# Tuning a nanobody against a HicA family toxin

The starting design is a 120-residue nanobody modelled against a bacterial HicA family toxin from a type II toxin-antitoxin system.

Target sequence: MKLPRDLTGDELLRGLKRIGYLLERQAGSHMILKCDSPRTHSVTVPNHKPIKVGTLSSILHEIALQRSLSVEALLGELKL

Starting nanobody: QVQLVESGGGLVQAGGSLRLSCAASGFTSGITATGWYRQAPGKQRELVAAIHSDGRTKYADFVEGRFTISRGNAKNTVYLQMNSLSVEDTAVYYCATLRRVGEYHTYIYWGQGTQVTVSS

Co-folded model of the target and the binder:
Amino acid sequence: MKLPRDLTGDELLRGLKRIGYLLERQAGSHMILKCDSPRTHSVTVPNHKPIKVGTLSSILHEIALQRSLSVEALLGELKL
Amino acid sequence: QVQLVESGGGLVQAGGSLRLSCAASGFTSGITATGWYRQAPGKQRELVAAIHSDGRTKYADFVEGRFTISRGNAKNTVYLQMNSLSVEDTAVYYCATLRRVGEYHTYIYWGQGTQVTVSS
């Protein structure tokens, strides 16, 4: 899987905002985002510079399944 | 902790059918979605189908109406009925589930995979 290298939490946040996620709160080193589409759900993104690749992969698969996408399709929507 | 076990894979001739099962065990309250993914050698893992807790389903375009995802009665089992199989469907099939724990945490769990091989 071709994941972005050296992606920061802020960069992932900007991509997620593009597709309907909003920062709801920040809890220490973690940002909690909320999205209402396709159903209301939350995702937690580490505010790291960068996000470790394994953590990024887990987050992306979580979001992709929430949205019924492959990770490749999700990355296309995020335009990172 | 959720454990997922896939079953139903195997060898089948082109045009044939298989029914995959994904059985969840352990602490299964809070499961919000289950999906089937597949990965052929040298290829990226790709979504095949998903079913959400409200019953909505989604299929990848390549499925073209040949597969059906469904949830078993009260057993925390999700099925993938695969009809009209072709050699291009050969892959390891994985189920994945999302489980929400409290307000802040969603976890993804993966099964070990089940091999589907379609011979011409």
């Amino acid at each position: 899987m071709k994941l972005p290298r050296d992606l920061t939490g802020d960069e992932l946040l900007r991509g997620l905002k593009r597709i309907g996620y909003l920062l709801e709160r920040q809890a220490g080193s973690h940002m909690i985002l909320k999205c209402d589409s396709p159903r209301t759900h939350s995702v937690t993104v580490p505010n790291h510079k960068p996000i470790k690749v394994g953590t990024l992969s887990s987050i992306l698969h979580e979001i992709a399944l929430q949205r019924s996408l492959s990770v490749e399709a999700l990355l296309g929507e995020l335009k990172l | 902790q959720v454990q997922l076990v896939e079953s139903g894979g195997g060898l089948v001739q082109a045009g044939g059918s298989l029914r995959l099962s994904c059985a969840a065990s352990g602490f299964t309250s809070g499961i919000t979605a289950t999906g089937w993914y597949r990965q052929a050698p040298g290829k990226q893992r790709e979504l095949v189908a998903a079913i959400h807790s409200d019953g909505r389903t989604k299929y990848a375009d390549f499925v073209e109406g040949r597969f059906t995802i469904s949830r078993g009665n009260a057993k925390n089992t999700v099925y993938l009925q695969m009809n009209s199989l072709s050699v291009e469907d050969t892959a390891v099939y994985y189920c994945a589930t999302l489980r929400r724990v409290g307000e802040y945490h969603t976890y993804i769990y993966w099964g070990q995979g089940t091999q589907v091989t379609v011979s011409s």

Residues are numbered sequentially along each chain, not by an antibody scheme. Every structure here is a model, and every effect on binding comes from computation rather than experiment.

The nanobody lies against a target helix carrying H61, E62, L65 and Q66, which it meets with CDR3 residues L98, T106 and I108 and framework W110. Its CDR2 reaches the target's loops at R39 and S68, while binder E103 and Y104 extend to the target's strands. Framework Y37 and L47 meet the loop just after the helix.

## Round 1: A50G + T97D

Binder A50 in CDR2 grazes target L65 and S68, and T97 in CDR3 just reaches the same leucine. According to the prediction, A50G + T97D binds worse than the starting design, which remains the template for the next round.

The variant has no reliable pose. Glycine may loosen the fold, or aspartate may be costly near a leucine, but the two effects cannot be separated.

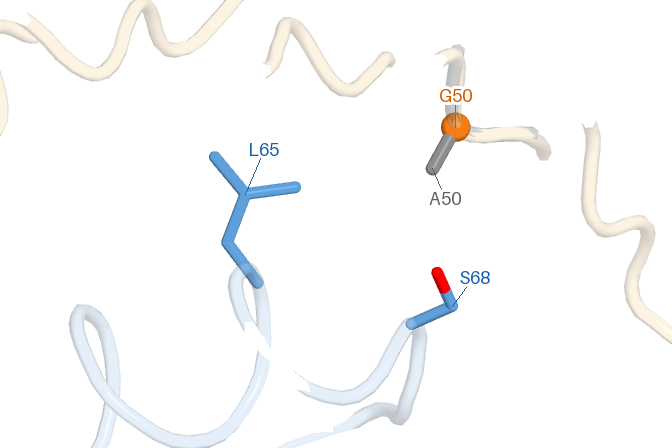
A50G is overlaid on the earlier pose beside target L65 and S68, with the old side chain gray, the new one orange and target residues blue. The close-ups each come from a single predicted structure, whose polar contacts are dashed; the text counts only contacts that most of the models share.

## Round 2: R56Y + T106N

Binder R56 in CDR2 rests against target R39, and T106 in CDR3 against target E62. If R56Y + T106N is built in, the target is predicted to find the nanobody a tighter partner. This becomes the template.

Y56 covers target P38 as well as R39. N106 keeps the packing on target E62 and hydrogen bonds to both E62 and the backbone of target S42. Removing a positive charge beside an arginine may help, as may the bridging amide.

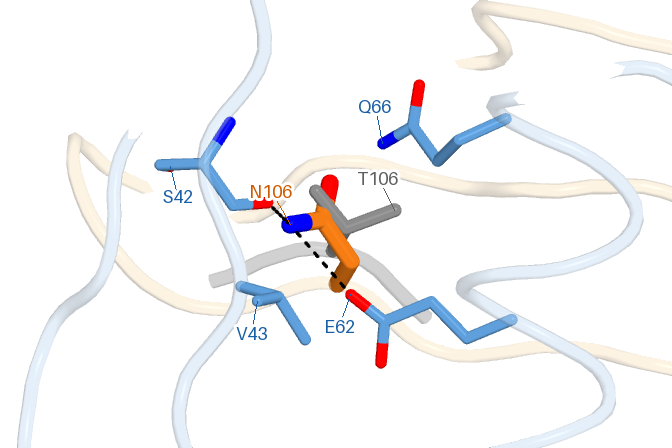
T106N is shown with target S42, V43, E62 and Q66.

## Round 3: H52G + K58R

In CDR2, H52 hydrogen bonds to target R39 and S68 and leans on R39 and Q66, while binder K58 touches target S68. With H52G + K58R in place, the nanobody is expected to bind far more loosely, so the template stands.

The model cannot place this variant with confidence. Losing a well-connected histidine ring is a plausible cause, though the bulkier arginine could contribute.

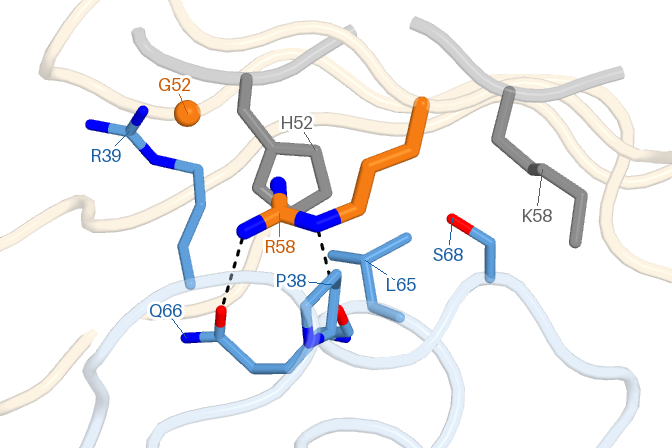
H52G and K58R appear with target P38, R39, L65, Q66 and S68.

## Round 4: L98Y + N106S

In CDR3, L98 nestles against target E62, L65 and Q66, and N106 links target S42 and E62. The prediction has L98Y + N106S binding far worse than the template, and neither swap is kept.

No dependable pose emerges. Tyrosine may be too large for the leucine's place on the helix, and serine too short to span both partners.

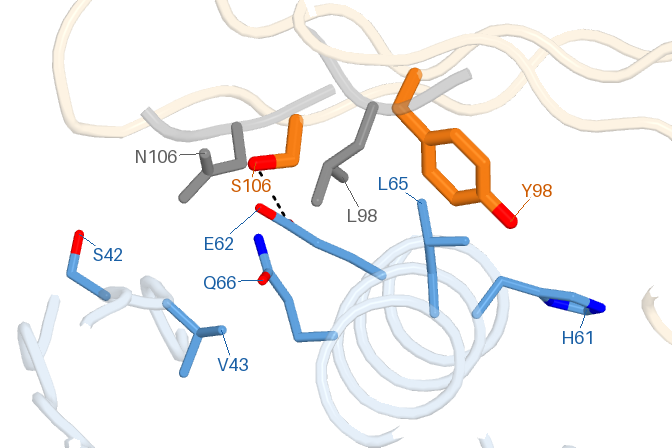
L98Y and N106S are drawn with target S42, V43, H61, E62, L65 and Q66.

## Round 5: A33F + I108A

Binder A33 in CDR1 touches target L65, and I108 in CDR3 lies against target H61 and L65. Engineering in A33F + I108A is predicted to give the target a much looser partner, so the template is unchanged.

The variant's placement is uncertain. One swap adds a ring and the other removes nonpolar surface, which could crowd one part of the helix while uncovering another.

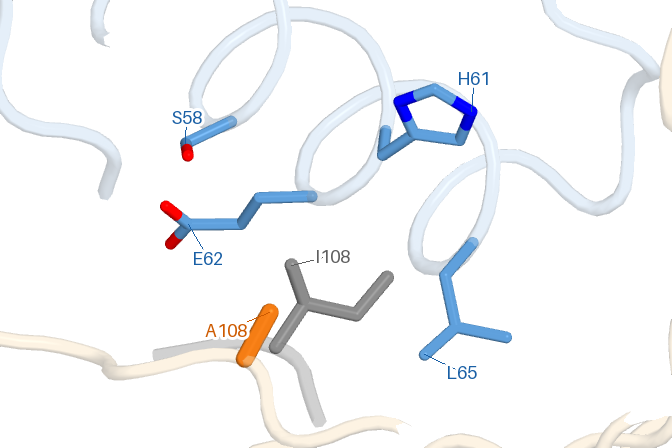
I108A is shown beside target S58, H61, E62 and L65.

## Round 6: D54W + K58T

In CDR2, D54 forms a salt bridge with target R39, and K58 rests on target S68. Once D54W + K58T is introduced, computed binding is far weaker, and both swaps are dropped.

There is no trustworthy pose to inspect. Tryptophan cannot replace aspartate's charge pairing, a likely cost, although shortening the lysine may also matter.

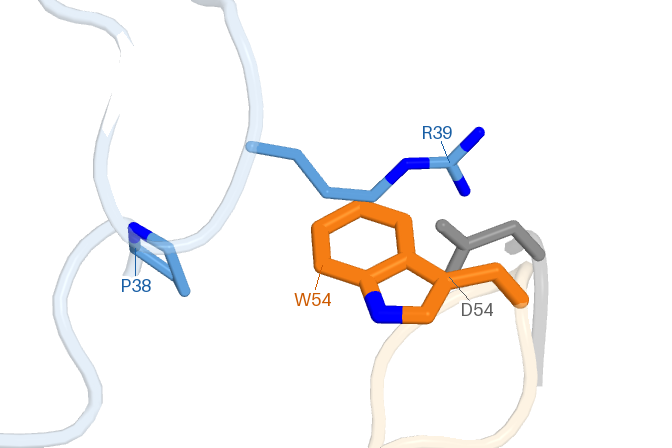
D54W appears next to target P38 and R39.

## Round 7: A33N

Binder A33 offers target L65 only a methyl side chain. According to the prediction, the A33N variant binds better than the template and takes its place.

N33 keeps the contact with target L65 and adds a hydrogen bond to Q66. Meanwhile, binder H52 loses its hydrogen bond to target R39 and its packing on Q66. The gain belongs to this single swap, probably because a small amide can reach the glutamine without crowding the helix.

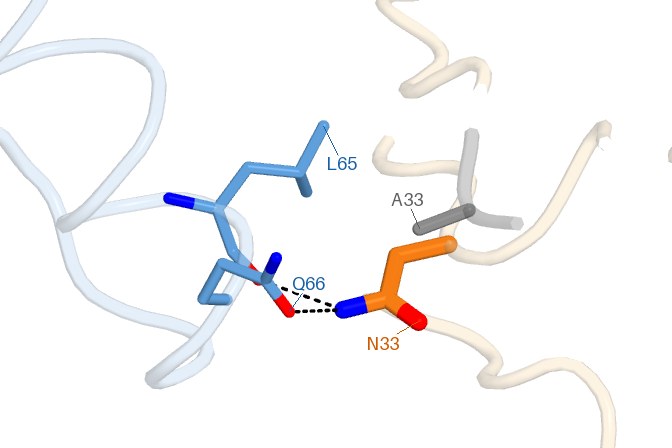
A33N is shown with target L65 and Q66.

## Round 8: Y56W + N106F

Binder Y56 covers target P38 and R39, while N106 hydrogen bonds to target S42 and E62. If Y56W + N106F is built in, the target is expected to find a far looser partner. The template stays.

The model settles on no clear arrangement. Phenylalanine cannot make the amide's hydrogen bonds, and either larger side chain might fit poorly.

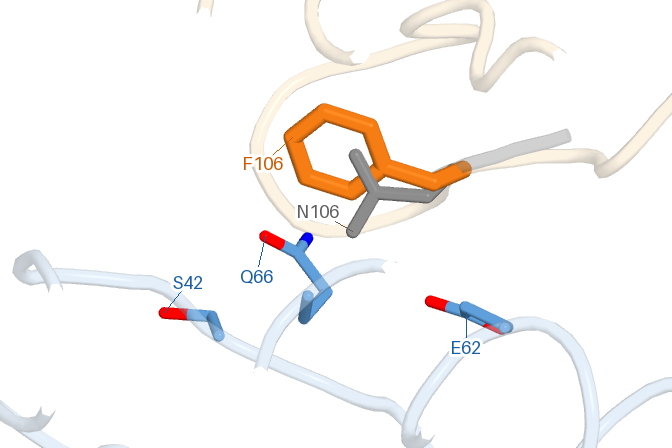
N106F is drawn with target S42, E62 and Q66.

## Round 9: N106S + I108T

Binder N106 bridges target S42 and E62, and I108 sits against target H61. With N106S + I108T in place, the nanobody is predicted to bind more loosely, so the pair is set aside.

S106 still hydrogen bonds to target E62 but no longer to the S42 backbone. T108 only brushes target H61, E62 and L65, and binder Y104 loses its packing on target R25. Both smaller side chains seem to fall short, though their shares of the loss are unknown.

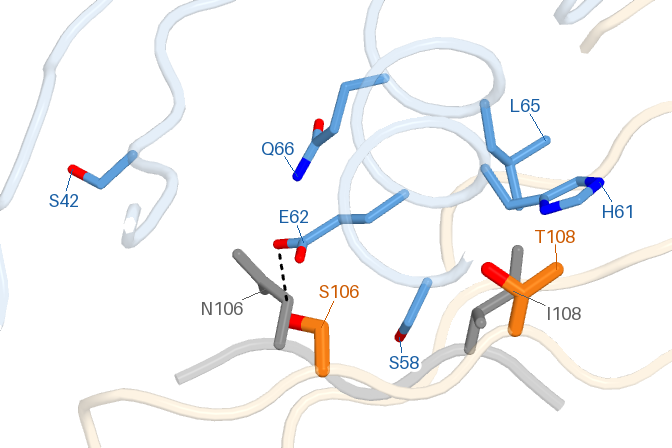
N106S and I108T appear with target S42, S58, H61, E62, L65 and Q66.

## Round 10: N33F + L98I

Binder N33 touches target L65 and hydrogen bonds to Q66, while binder L98 contacts both of those and target E62. By the prediction, N33F + L98I binds far worse than the template, which is retained.

No reliable pose is available. Phenylalanine may crowd the helix, and isoleucine, branching closer to the backbone than leucine, may fit it differently.

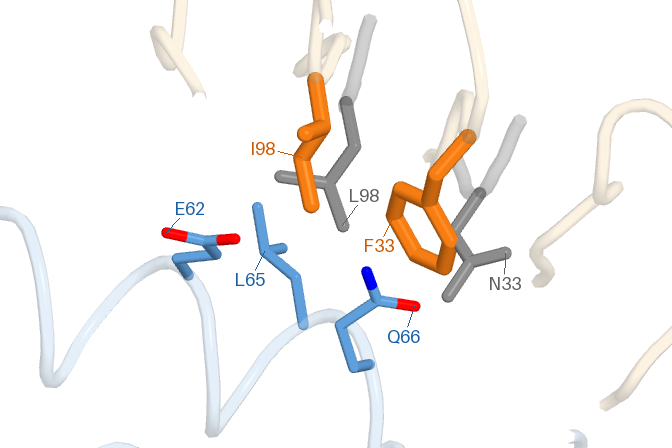
N33F and L98I are shown with target E62, L65 and Q66.

## Round 11: Y104W + N106R

In CDR3, Y104 lies on target R25 and I32 and makes a backbone hydrogen bond to target T44, while N106 joins target S42 and E62. Building in Y104W + N106R is predicted to leave the target a much looser partner, and neither swap carries forward.

The variant cannot be placed confidently. Arginine could in principle pair with the glutamate, but its length, or the tryptophan's bulk, may outweigh that attraction.

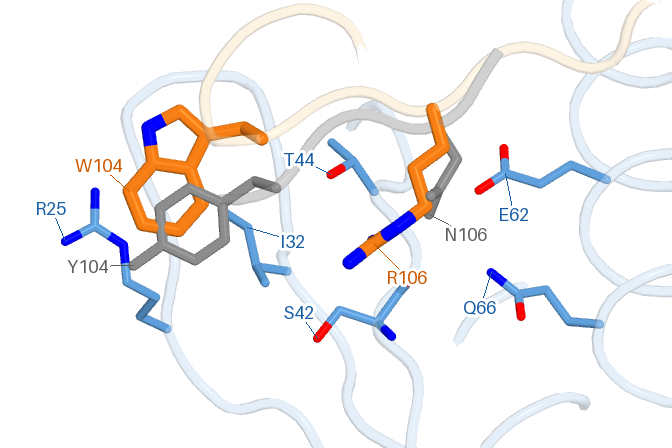
Y104W and N106R are overlaid on the earlier pose with target R25, I32, S42, T44, E62 and Q66.

## Round 12: R100K + I108L

In CDR3, R100 only skims target S42, and I108 rests on target H61. Once R100K + I108L is introduced, the nanobody is predicted to bind more tightly, making this the new template.

K100 has no consistent target contact, and L108 still meets target H61. Two hydrogen bonds disappear, from binder N33 to target Q66 and from binder H52 to target S68. These contacts do not explain the gain, and neither swap can be credited alone.

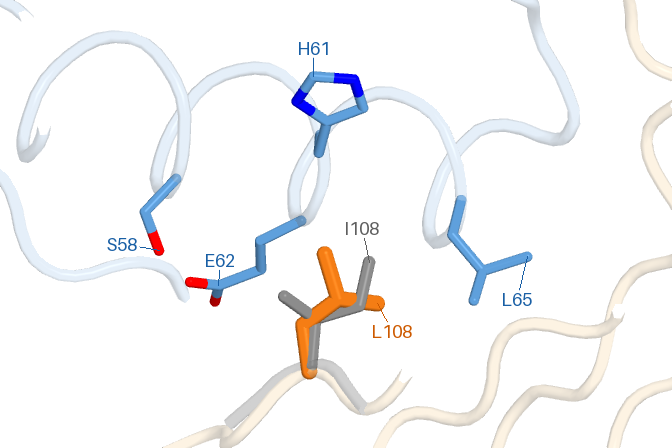
I108L is drawn beside target S58, H61, E62 and L65.

## Round 13: L98E

Binder L98 still sits against target E62, L65 and Q66. According to the prediction, L98E binds far worse than the template, so leucine stays.

The model offers no convincing pose. Glutamate probably sacrifices nonpolar packing on target L65 while bringing a negative charge close to target E62.

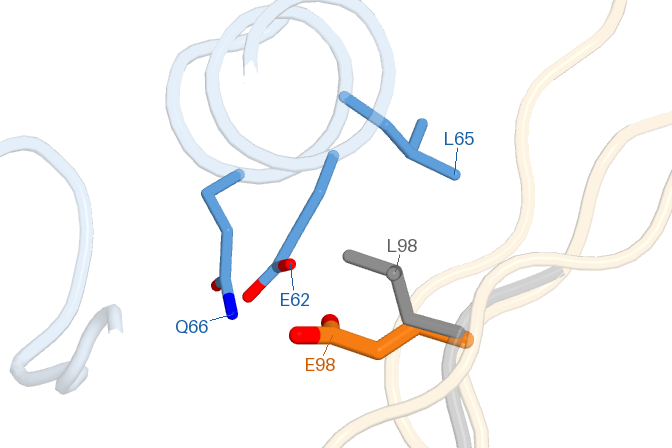
L98E is overlaid on the earlier pose with target E62, L65 and Q66.

## Round 14: L98M

The same binder leucine, contacting target E62, L65 and Q66, now becomes methionine. With L98M engineered in, the target is expected to find the nanobody a far looser partner, and the template holds.

M98 touches the same residues, and binder N33 regains its hydrogen bond to target Q66, but binder E103 comes near the like charge of target E24. That repulsion or methionine's flexibility may contribute, though the contacts hardly explain so large a loss. Being nonpolar appears insufficient here.

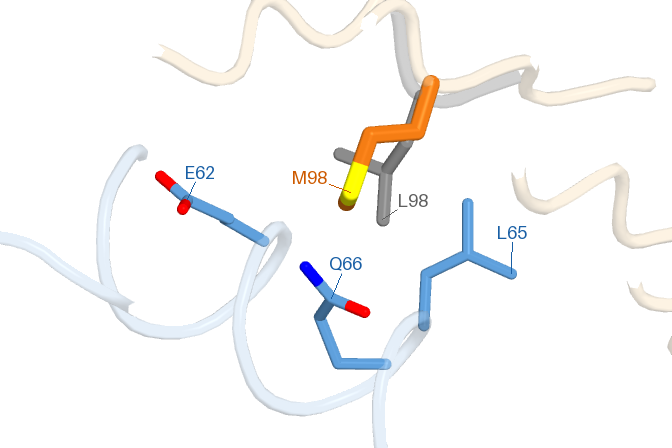
L98M appears with target E62, L65 and Q66.

## Round 15: Y56I + K58Y

In CDR2, Y56 lies over target P38 and R39, and K58 touches target S68. With Y56I + K58Y in place, modelled binding is much weaker, so both swaps are discarded.

The pose is unresolved. Isoleucine may cover the loop less well than a flat ring, or tyrosine may not fit where lysine does.

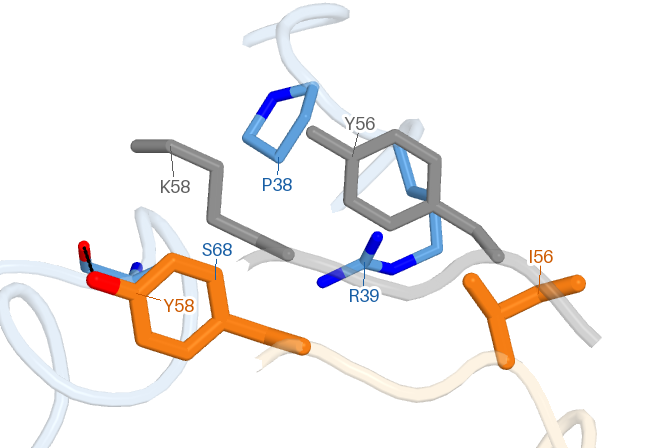
Y56I and K58Y are shown with target P38, R39 and S68.

## Round 16: Y104F

In this template, binder Y104 contacts target I32 and makes a backbone hydrogen bond to target T44. The prediction has Y104F binding worse, so tyrosine is kept.

F104 preserves both interactions and adds packing on target R25, while binder Y37 gains contact with target L65. The contacts therefore do not account for the loss. The tyrosine hydroxyl may help in a way they do not reveal.

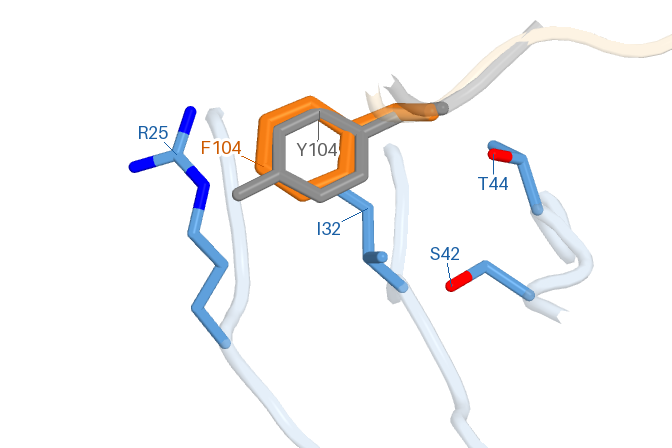
Y104F is drawn with target R25, I32, S42 and T44.

## What this target wants from a binder

The best design comes from round 12 and carries A33N + R56Y + R100K + T106N + I108L. It is predicted to bind far better than the start, with a confidently modelled interface.

Final nanobody: QVQLVESGGGLVQAGGSLRLSCAASGFTSGITNTGWYRQAPGKQRELVAAIHSDGYTKYADFVEGRFTISRGNAKNTVYLQMNSLSVEDTAVYYCATLRKVGEYHNYLYWGQGTQVTVSS

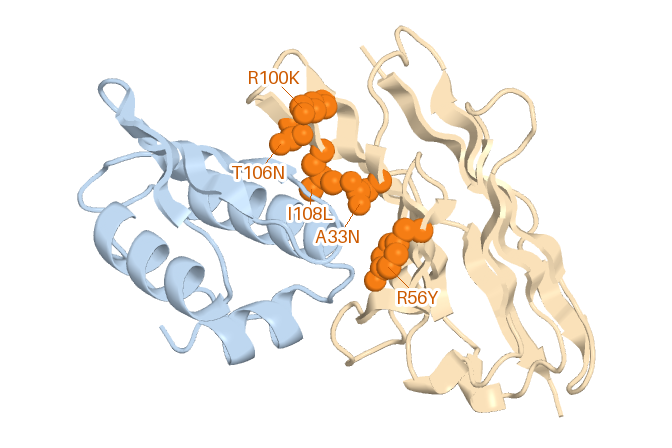
The final complex shows the target in pale blue and the binder in pale orange, with side chains that differ from the start as orange spheres.

Along the target helix, the predictions favor closely fitted nonpolar side chains: binder L98 against target E62, L65 and Q66, and binder L108 and W110 against target H61. Small amides suit the flanks, with binder N33 beside target L65 and binder N106 bridging target S42 and E62.

At target R39, the favored design pairs an acidic D54 with an aromatic Y56 and retains H52. Binder Y104 holds the target strands at I32 and T44, while binder Y37, L47 and K58 support the target loop at S68 and L69.

The clearest swaps to avoid, each predicted to weaken binding alone, are L98E, L98M and Y104F. The predictions also disfavor bulky residues at binder positions 33 and 106, smaller ones at 106 and 108, and the replacements tried for H52, D54, Y56 and K58, although that evidence comes only from paired swaps.